Side-chain replacements in a minibinder against a DsrE family protein

The target is a DsrE family protein from Oceanospirillaceae.

Target sequence: MSSTSYNLIIINSAPVSDAEPIDMALALAAFDQPTTLLFSGPGIYWLINHQAARKAGGKSPSRLIAALPMYECDAIYYSSSDRDSLCLAAKQLSSLASAVSDDTIKTLIASSHHCLSF

Starting binder sequence: SLKAILSSPKIMKKAMEVMNNPAGLLEATREFLREIRKFVREYALDDDDDEDEYQEKVIKYIAEVAKEIKKLNQ

Predicted complex (target, then binder):
Amino acid sequence: MSSTSYNLIIINSAPVSDAEPIDMALALAAFDQPTTLLFSGPGIYWLINHQAARKAGGKSPSRLIAALPMYECDAIYYSSSDRDSLCLAAKQLSSLASAVSDDTIKTLIASSHHCLSF
Amino acid sequence: SLKAILSSPKIMKKAMEVMNNPAGLLEATREFLREIRKFVREYALDDDDDEDEYQEKVIKYIAEVAKEIKKLNQ
């Protein structure tokens, strides 16, 4: 398919108490608008899973990510190169998200209908 | 409450704009989300709710409003 009609939400800022980026993805998905999430840079910290967060003495922001598949928003990705730069292992991140290469990221951006960065 | 948010003309109007404004989809969705978050802060939080409870209610209300609008638009 030469045209993928989806909205790309890029999350490249560290988690804050305001979950607007996740809420935006959820709202689009809840209205049946095809939505893809990409976590890059410090945004990858949104994906720290519950077990890893508890070992570090904090709360897991990935609890909000768990709502996304309920709304058929299951195209959830993170930059593998940025994960490695943050010294994180794949097992520390939510299994709902898949690692993608820089080349795949370029394709995700280029193929999107709308793109919004947070 | 959930019943109160579905009776809000402002919320439901913004939800309609998401469904009916493909050219302005992202902006309409941001405005809808802004109204949901405002409603939750003003009317749906208990005094001792923390940020986790706020976020859970926002997600719940987004889902319920979207579900209702989709029923009305079908």

All structures and binding changes described here are computed predictions, and none has been checked by experiment.

1. The first candidate changes binder Asp50 to Glu and Ile62 to Val. Asp50, in a loop, only grazes target Lys59, while Ile62, in helix 4, rests on target Ala27. The pair is predicted to be neutral, so the starting design remains the running best. Glu50 finds no lasting partner and Val62 still reaches Ala27, which suggests that a smaller branched side chain suffices there.

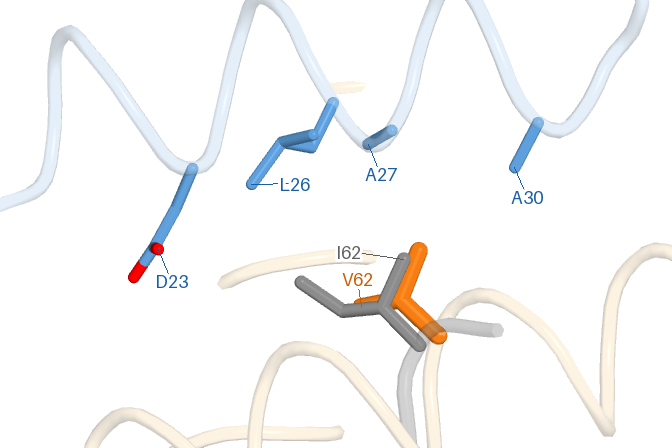
Binder Ile62 to Val beside target Asp23, Leu26, Ala27 and Ala30, with the old side chain gray, the new one orange and target residues blue. Only one of the repeated predictions is pictured each time, with dashes for its possible hydrogen bonds; a bond that most other predictions lack is treated as absent in the text.

2. Binder Ala66, which lies against target Ala30 and Phe31, becomes Ser. The modelled interaction hardly changes, and Ala stays. Serine touches the same residues and is probably small enough to fit despite its hydroxyl.

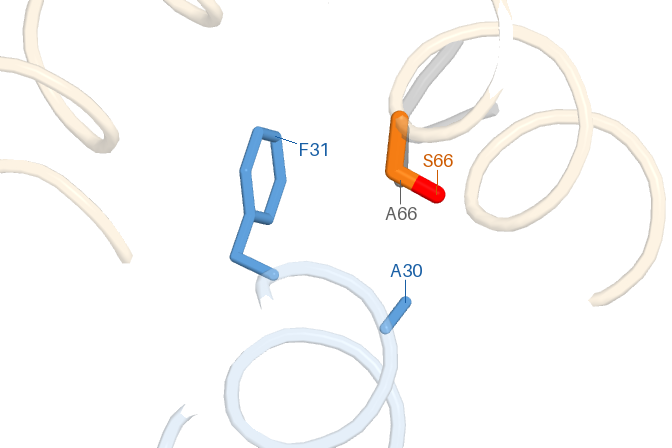
Binder Ala66 to Ser, with target Ala30 and Phe31.

3. Binder Ala15 to Gln is combined with Leu26 to Tyr. Ala15, in helix 2, touches target Phe31, and Leu26, in helix 3, meets target Met24, Leu28 and His114. This candidate is predicted to weaken binding greatly and is dropped. Gln15 stays on Phe31, while Tyr26 leaves Met24 and adds target Asn7 and Leu116. Either larger, more polar side chain could crowd its site, and their effects cannot be separated.

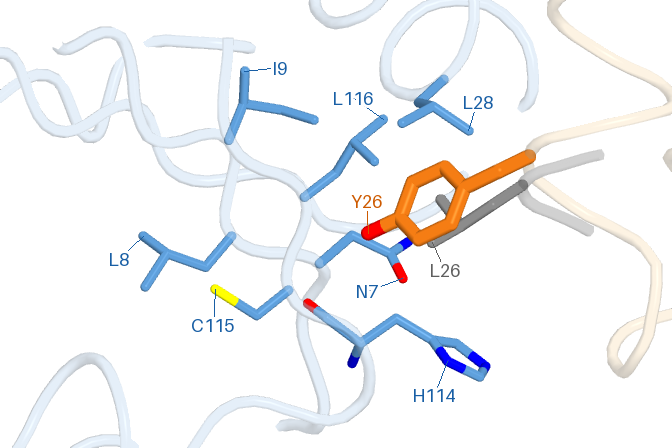
Binder Leu26 to Tyr among target Asn7, Leu28, His114 and Leu116.

4. Next come binder Leu33 to Lys and Lys70 to Pro. Leu33 lies against target Asp23 and Met24, while Lys70 hydrogen-bonds to the backbone of target Ala30 and forms a salt bridge with target Asp32. By the model, the candidate is far less likely to bind, and it is discarded. It has no reliable placement on the target, so its contacts are unknown. A charge in place of leucine could spoil the packing, and proline both lacks lysine's amino group and disrupts helices.

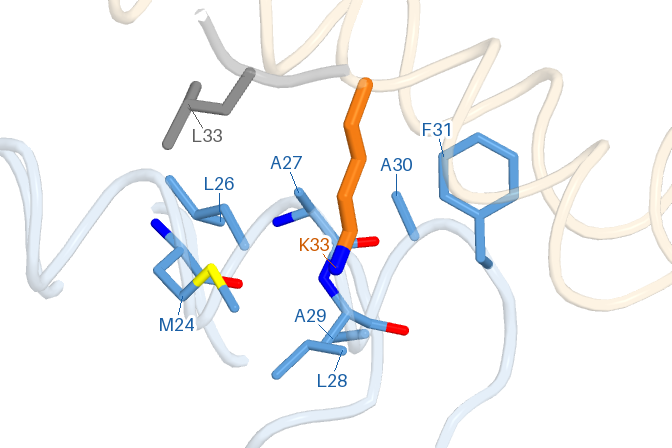
Binder Leu33 to Lys, laid onto the earlier design's pose, near target Met24, Ala27 and Leu28.

5. Binder Asp52, in helix 4, just brushes target Lys59 and Arg63 and is replaced by Phe. The predicted effect is neutral, and the running best stands. The ring settles against target Lys59, Pro61 and Leu64, but binder Arg37 loses its salt bridge to target Asp18. Added contact need not bring a net gain.

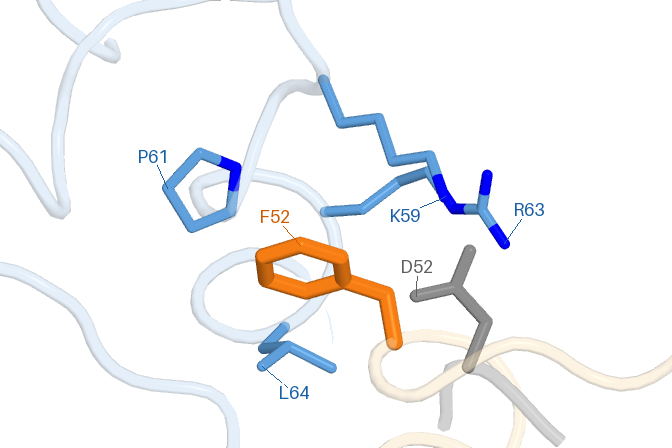
Binder Asp52 to Phe, with target Lys59, Pro61, Arg63 and Leu64.

6. Binder Glu56, which forms a salt bridge with target Arg63 from helix 4, becomes Met. The modelled interaction gets stronger, and this candidate becomes the running best. Met56 lies along target Arg63 and Leu64, binder Glu53 takes over the salt bridge, and binder Ile59 gains contact with target Tyr71. The likely benefit is nonpolar packing while Arg63 keeps a charged partner. This apparently outweighs the loss of salt bridges from binder Arg30 and Arg37 to target Glu20 and Asp18, respectively.

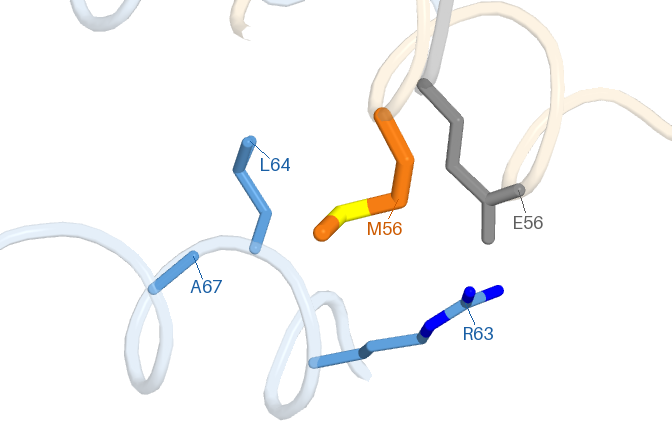
Binder Glu56 to Met, with target Arg63, Leu64 and Ala67.

7. With Met56 in place, the replacements are binder Leu25 to Asp and Ile59 to Glu. Leu25 touches target Leu28 and Gln33, and Ile59 touches target Leu26, Leu64 and Tyr71. The combination is predicted to be deleterious and is not kept. Asp25 makes no stable contact, while Glu59 leaves Tyr71 and brings its negative charge near target Asp23. Lost packing and repulsion may both contribute.

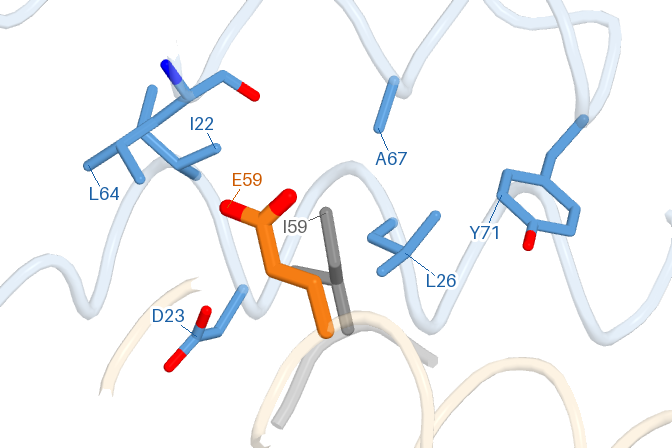
Binder Ile59 to Glu among target Asp23, Leu26, Leu64 and Tyr71.

8. Binder Glu42, in helix 3, has no persistent target contact and is changed to Arg. Predicted binding is essentially unchanged, so Glu stays. Arginine finds no partner either, and the site is probably too distant for its charge to matter.

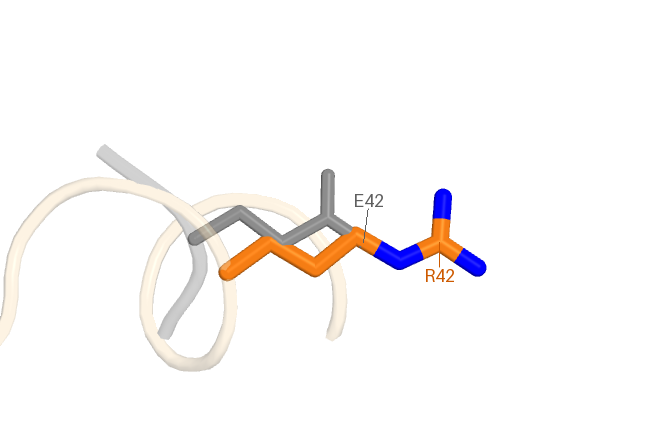
Binder Glu42 to Arg, with no target residue close enough to be drawn.

9. This candidate carries binder Gln55 to Lys and Lys60 to Arg. Gln55 touches target Ala19 and Leu64 and hydrogen-bonds to target Asp23, whereas Lys60 only skims target Tyr71. The model finds it about as likely to bind as the running best, which is retained. Lys55 keeps the packing and hydrogen-bonds to the backbone of target Ser17 instead, plausibly an even exchange. Arg60 remains peripheral.

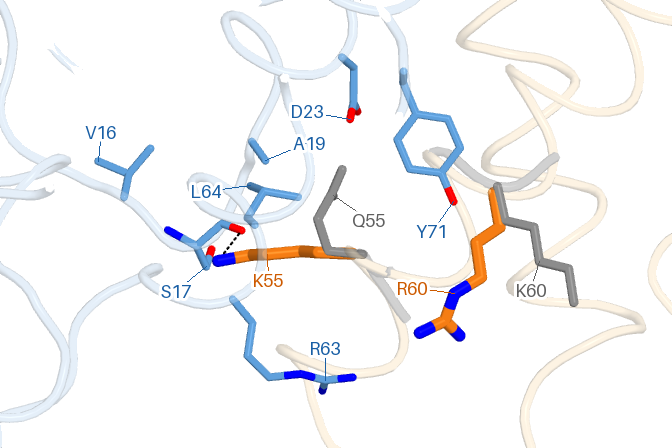
Binder Gln55 to Lys and Lys60 to Arg, with target Ser17, Ala19, Asp23, Leu64 and Tyr71.

10. Binder Arg30 to Trp accompanies Ile59 to Leu. Arg30 rests on target Met24, and Ile59 on target Leu26, Leu64 and Tyr71. Together they are predicted to be neutral, and neither is adopted. Trp30 adds target Glu20 and Phe118, while Leu59 trades Tyr71 for target Ile22 and Asp23. Both seem to be accommodated, although a gain at one site could mask a loss at the other.

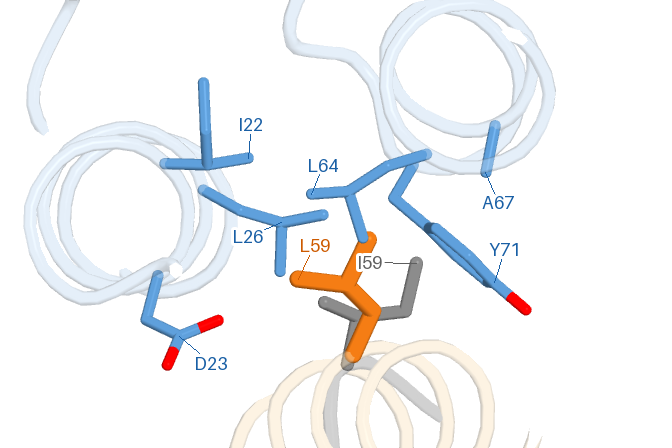
Binder Ile59 to Leu among target Ile22, Asp23, Leu26, Leu64 and Tyr71.

11. Binder Lys60, at the fringe of target Tyr71, becomes Ser, and Ala66, against target Ala30 and Phe31, becomes Glu. The modelled interaction gets much weaker, and both are rejected. Ser60 remains marginal and Glu66 keeps alanine's neighbors, but binder Ile62 and Lys70 lose packing against target Asp23 and Asp32, respectively. A carboxylate pressed onto a nonpolar patch is the likelier cause, though this pair does not isolate it.

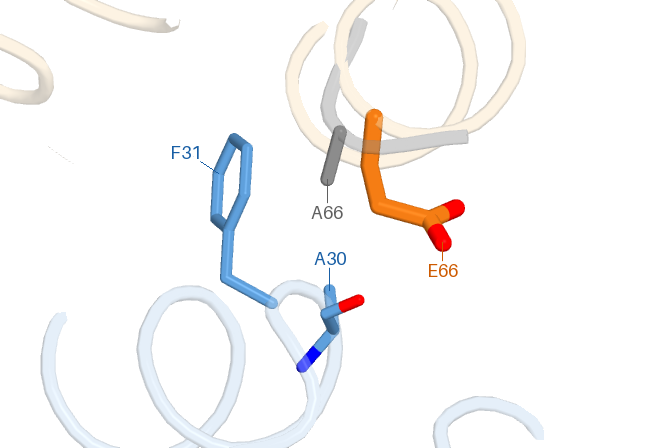
Binder Ala66 to Glu, with target Ala30 and Phe31.

12. Binder Leu25, in contact with target Leu28 and Gln33 from helix 3, is changed to Glu. The replacement is predicted to weaken binding, so Leu stays. Like Asp in candidate 7, Glu makes no lasting contact. A new backbone hydrogen bond from binder Gly24 to target Gln33 apparently cannot make up for the lost nonpolar packing.

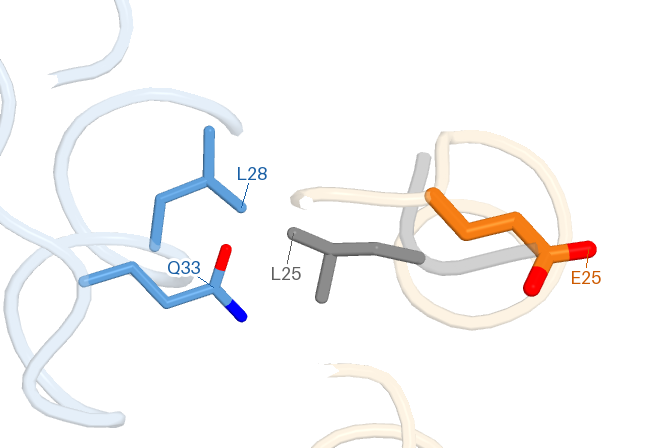
Binder Leu25 to Glu, with target Leu28 and Gln33.

13. Binder Ala66, on target Ala30 and Phe31, now becomes Asp. The predicted effect is strongly deleterious, and the running best is unchanged. Asp66 touches the same residues, while binder Ile62 and Lys70 lose the same packing as in candidate 11. Here an acid at position 66 is enough by itself. Since Ser is tolerated, the cost probably comes from burying a charge, perhaps compounded by its bulk.

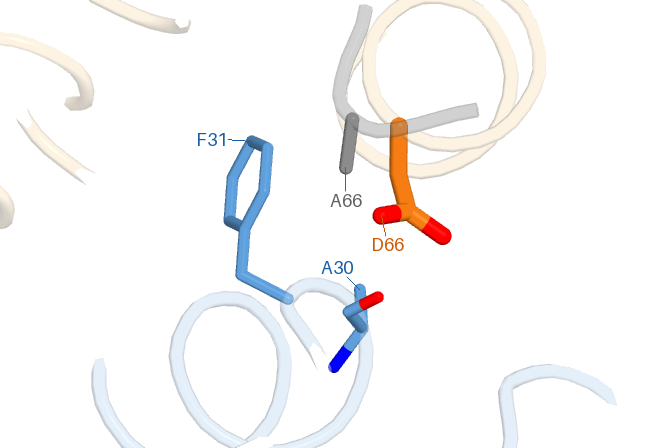
Binder Ala66 to Asp, with target Ala30 and Phe31.

14. Met replaces binder Leu25, which touches target Leu28 and Gln33. The model predicts no appreciable change in binding, and Leu is retained. Methionine preserves the contacts that the acids lose, suggesting that nonpolar character matters more here than exact shape.

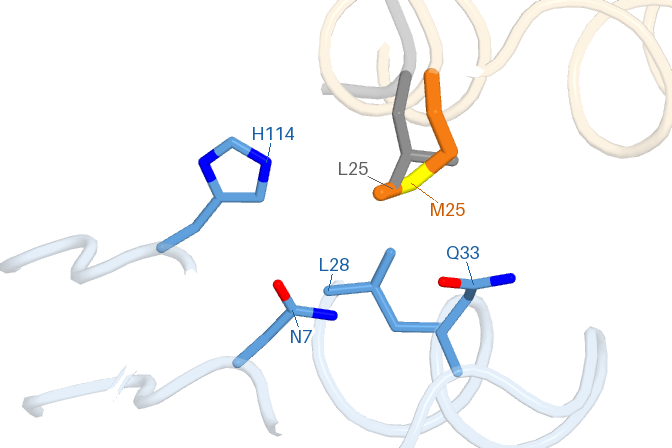
Binder Leu25 to Met, with target Asn7, Leu28, Gln33 and His114.

15. Binder Asp50, a loop residue with no regular target partner in the running best, becomes Ser. This is predicted to be neutral and is not carried forward. Serine also stays clear of the target, so the charge here probably contributes little.

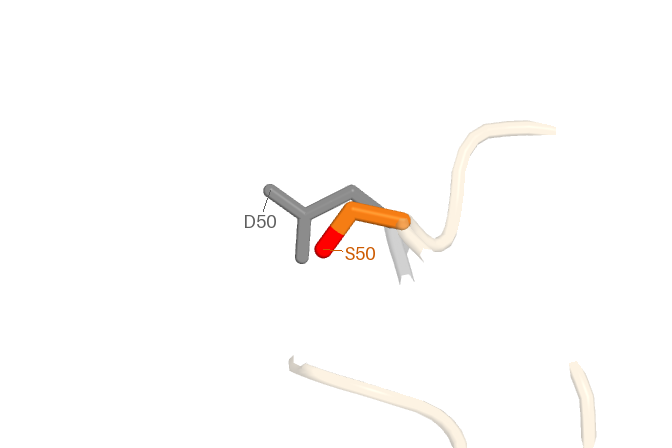
Binder Asp50 to Ser, with no target residue near enough to be shown.

16. Binder Phe32, in helix 3, lies against target Phe31 and is replaced by Met. The modelled interaction holds about level, and Phe stays. Met32 still meets target Phe31, so a flexible nonpolar chain seems able to stand in for the ring.

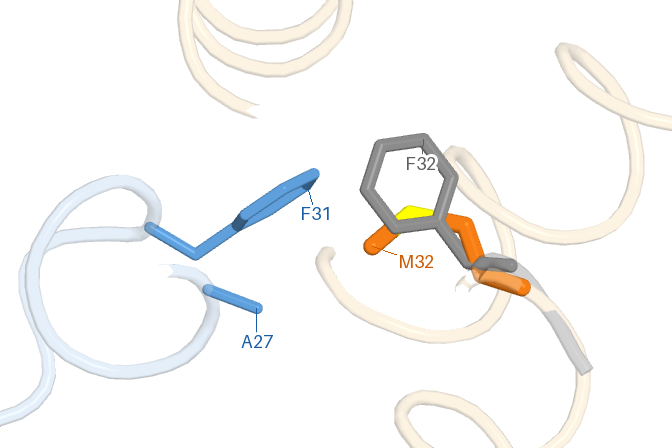
Binder Phe32 to Met, with target Ala27 and Phe31.

17. Binder Leu26 to Ile is paired with Ile69 to Ala. Leu26 now touches target Leu28 and Leu116, while Ile69, in helix 4, only grazes target Phe31. The pair is predicted to be beneficial and becomes the running best. Ile26 keeps leucine's contacts and adds target His114, and Ala69 remains marginal. Isoleucine's branching may fit this surface better, but neither replacement is tested alone, so the credit cannot be assigned.

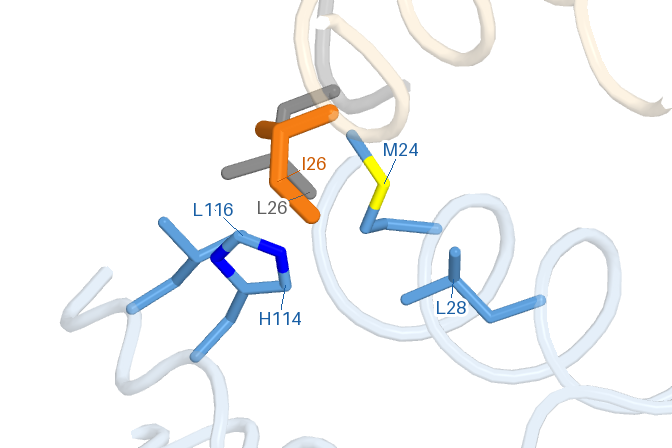
Binder Leu26 to Ile among target Met24, Leu28, His114 and Leu116.

The best design overall is candidate 17, which carries Leu26 to Ile, Glu56 to Met and Ile69 to Ala. Its interface is modelled with confidence, and it is predicted to bind far more strongly than the starting design.

Final binder sequence: SLKAILSSPKIMKKAMEVMNNPAGLIEATREFLREIRKFVREYALDDDDDEDEYQMKVIKYIAEVAKEAKKLNQ

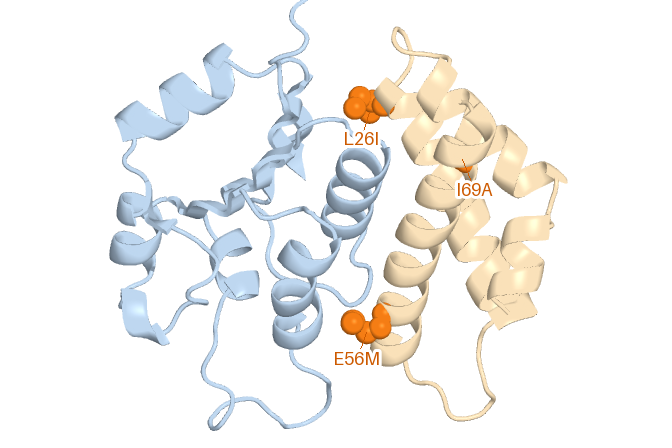
The final complex, with the target pale blue, the binder pale orange and side chains that differ from the start as orange spheres.

Against this target, the predictions favor a largely nonpolar interface built from binder helices 3 and 4. On helix 3, they favor Leu or Met at 25 and Ile or Leu at 26, against target Leu28, with Leu33 on target Met24. Target Phe31 is covered by binder Ala15, Val18, Met19 and either Phe or Met at 32. On helix 4, they favor Met56 against target Arg63 and Leu64, an aliphatic residue at 59, and a small, uncharged Ala or Ser at 66. The best model also keeps salt bridges from binder Arg37, Glu53 and Lys70 to target Asp23, Arg63 and Asp32, respectively, though none is tested in isolation. Binder positions 42, 50 and 52 appear tolerant of change.

The predictions most clearly disfavor acids at binder positions 66 and 25. Glu59, Gln15 with Tyr26, and Lys33 with Pro70 also warrant caution, but each of these replacements appears only within a pair predicted to weaken binding.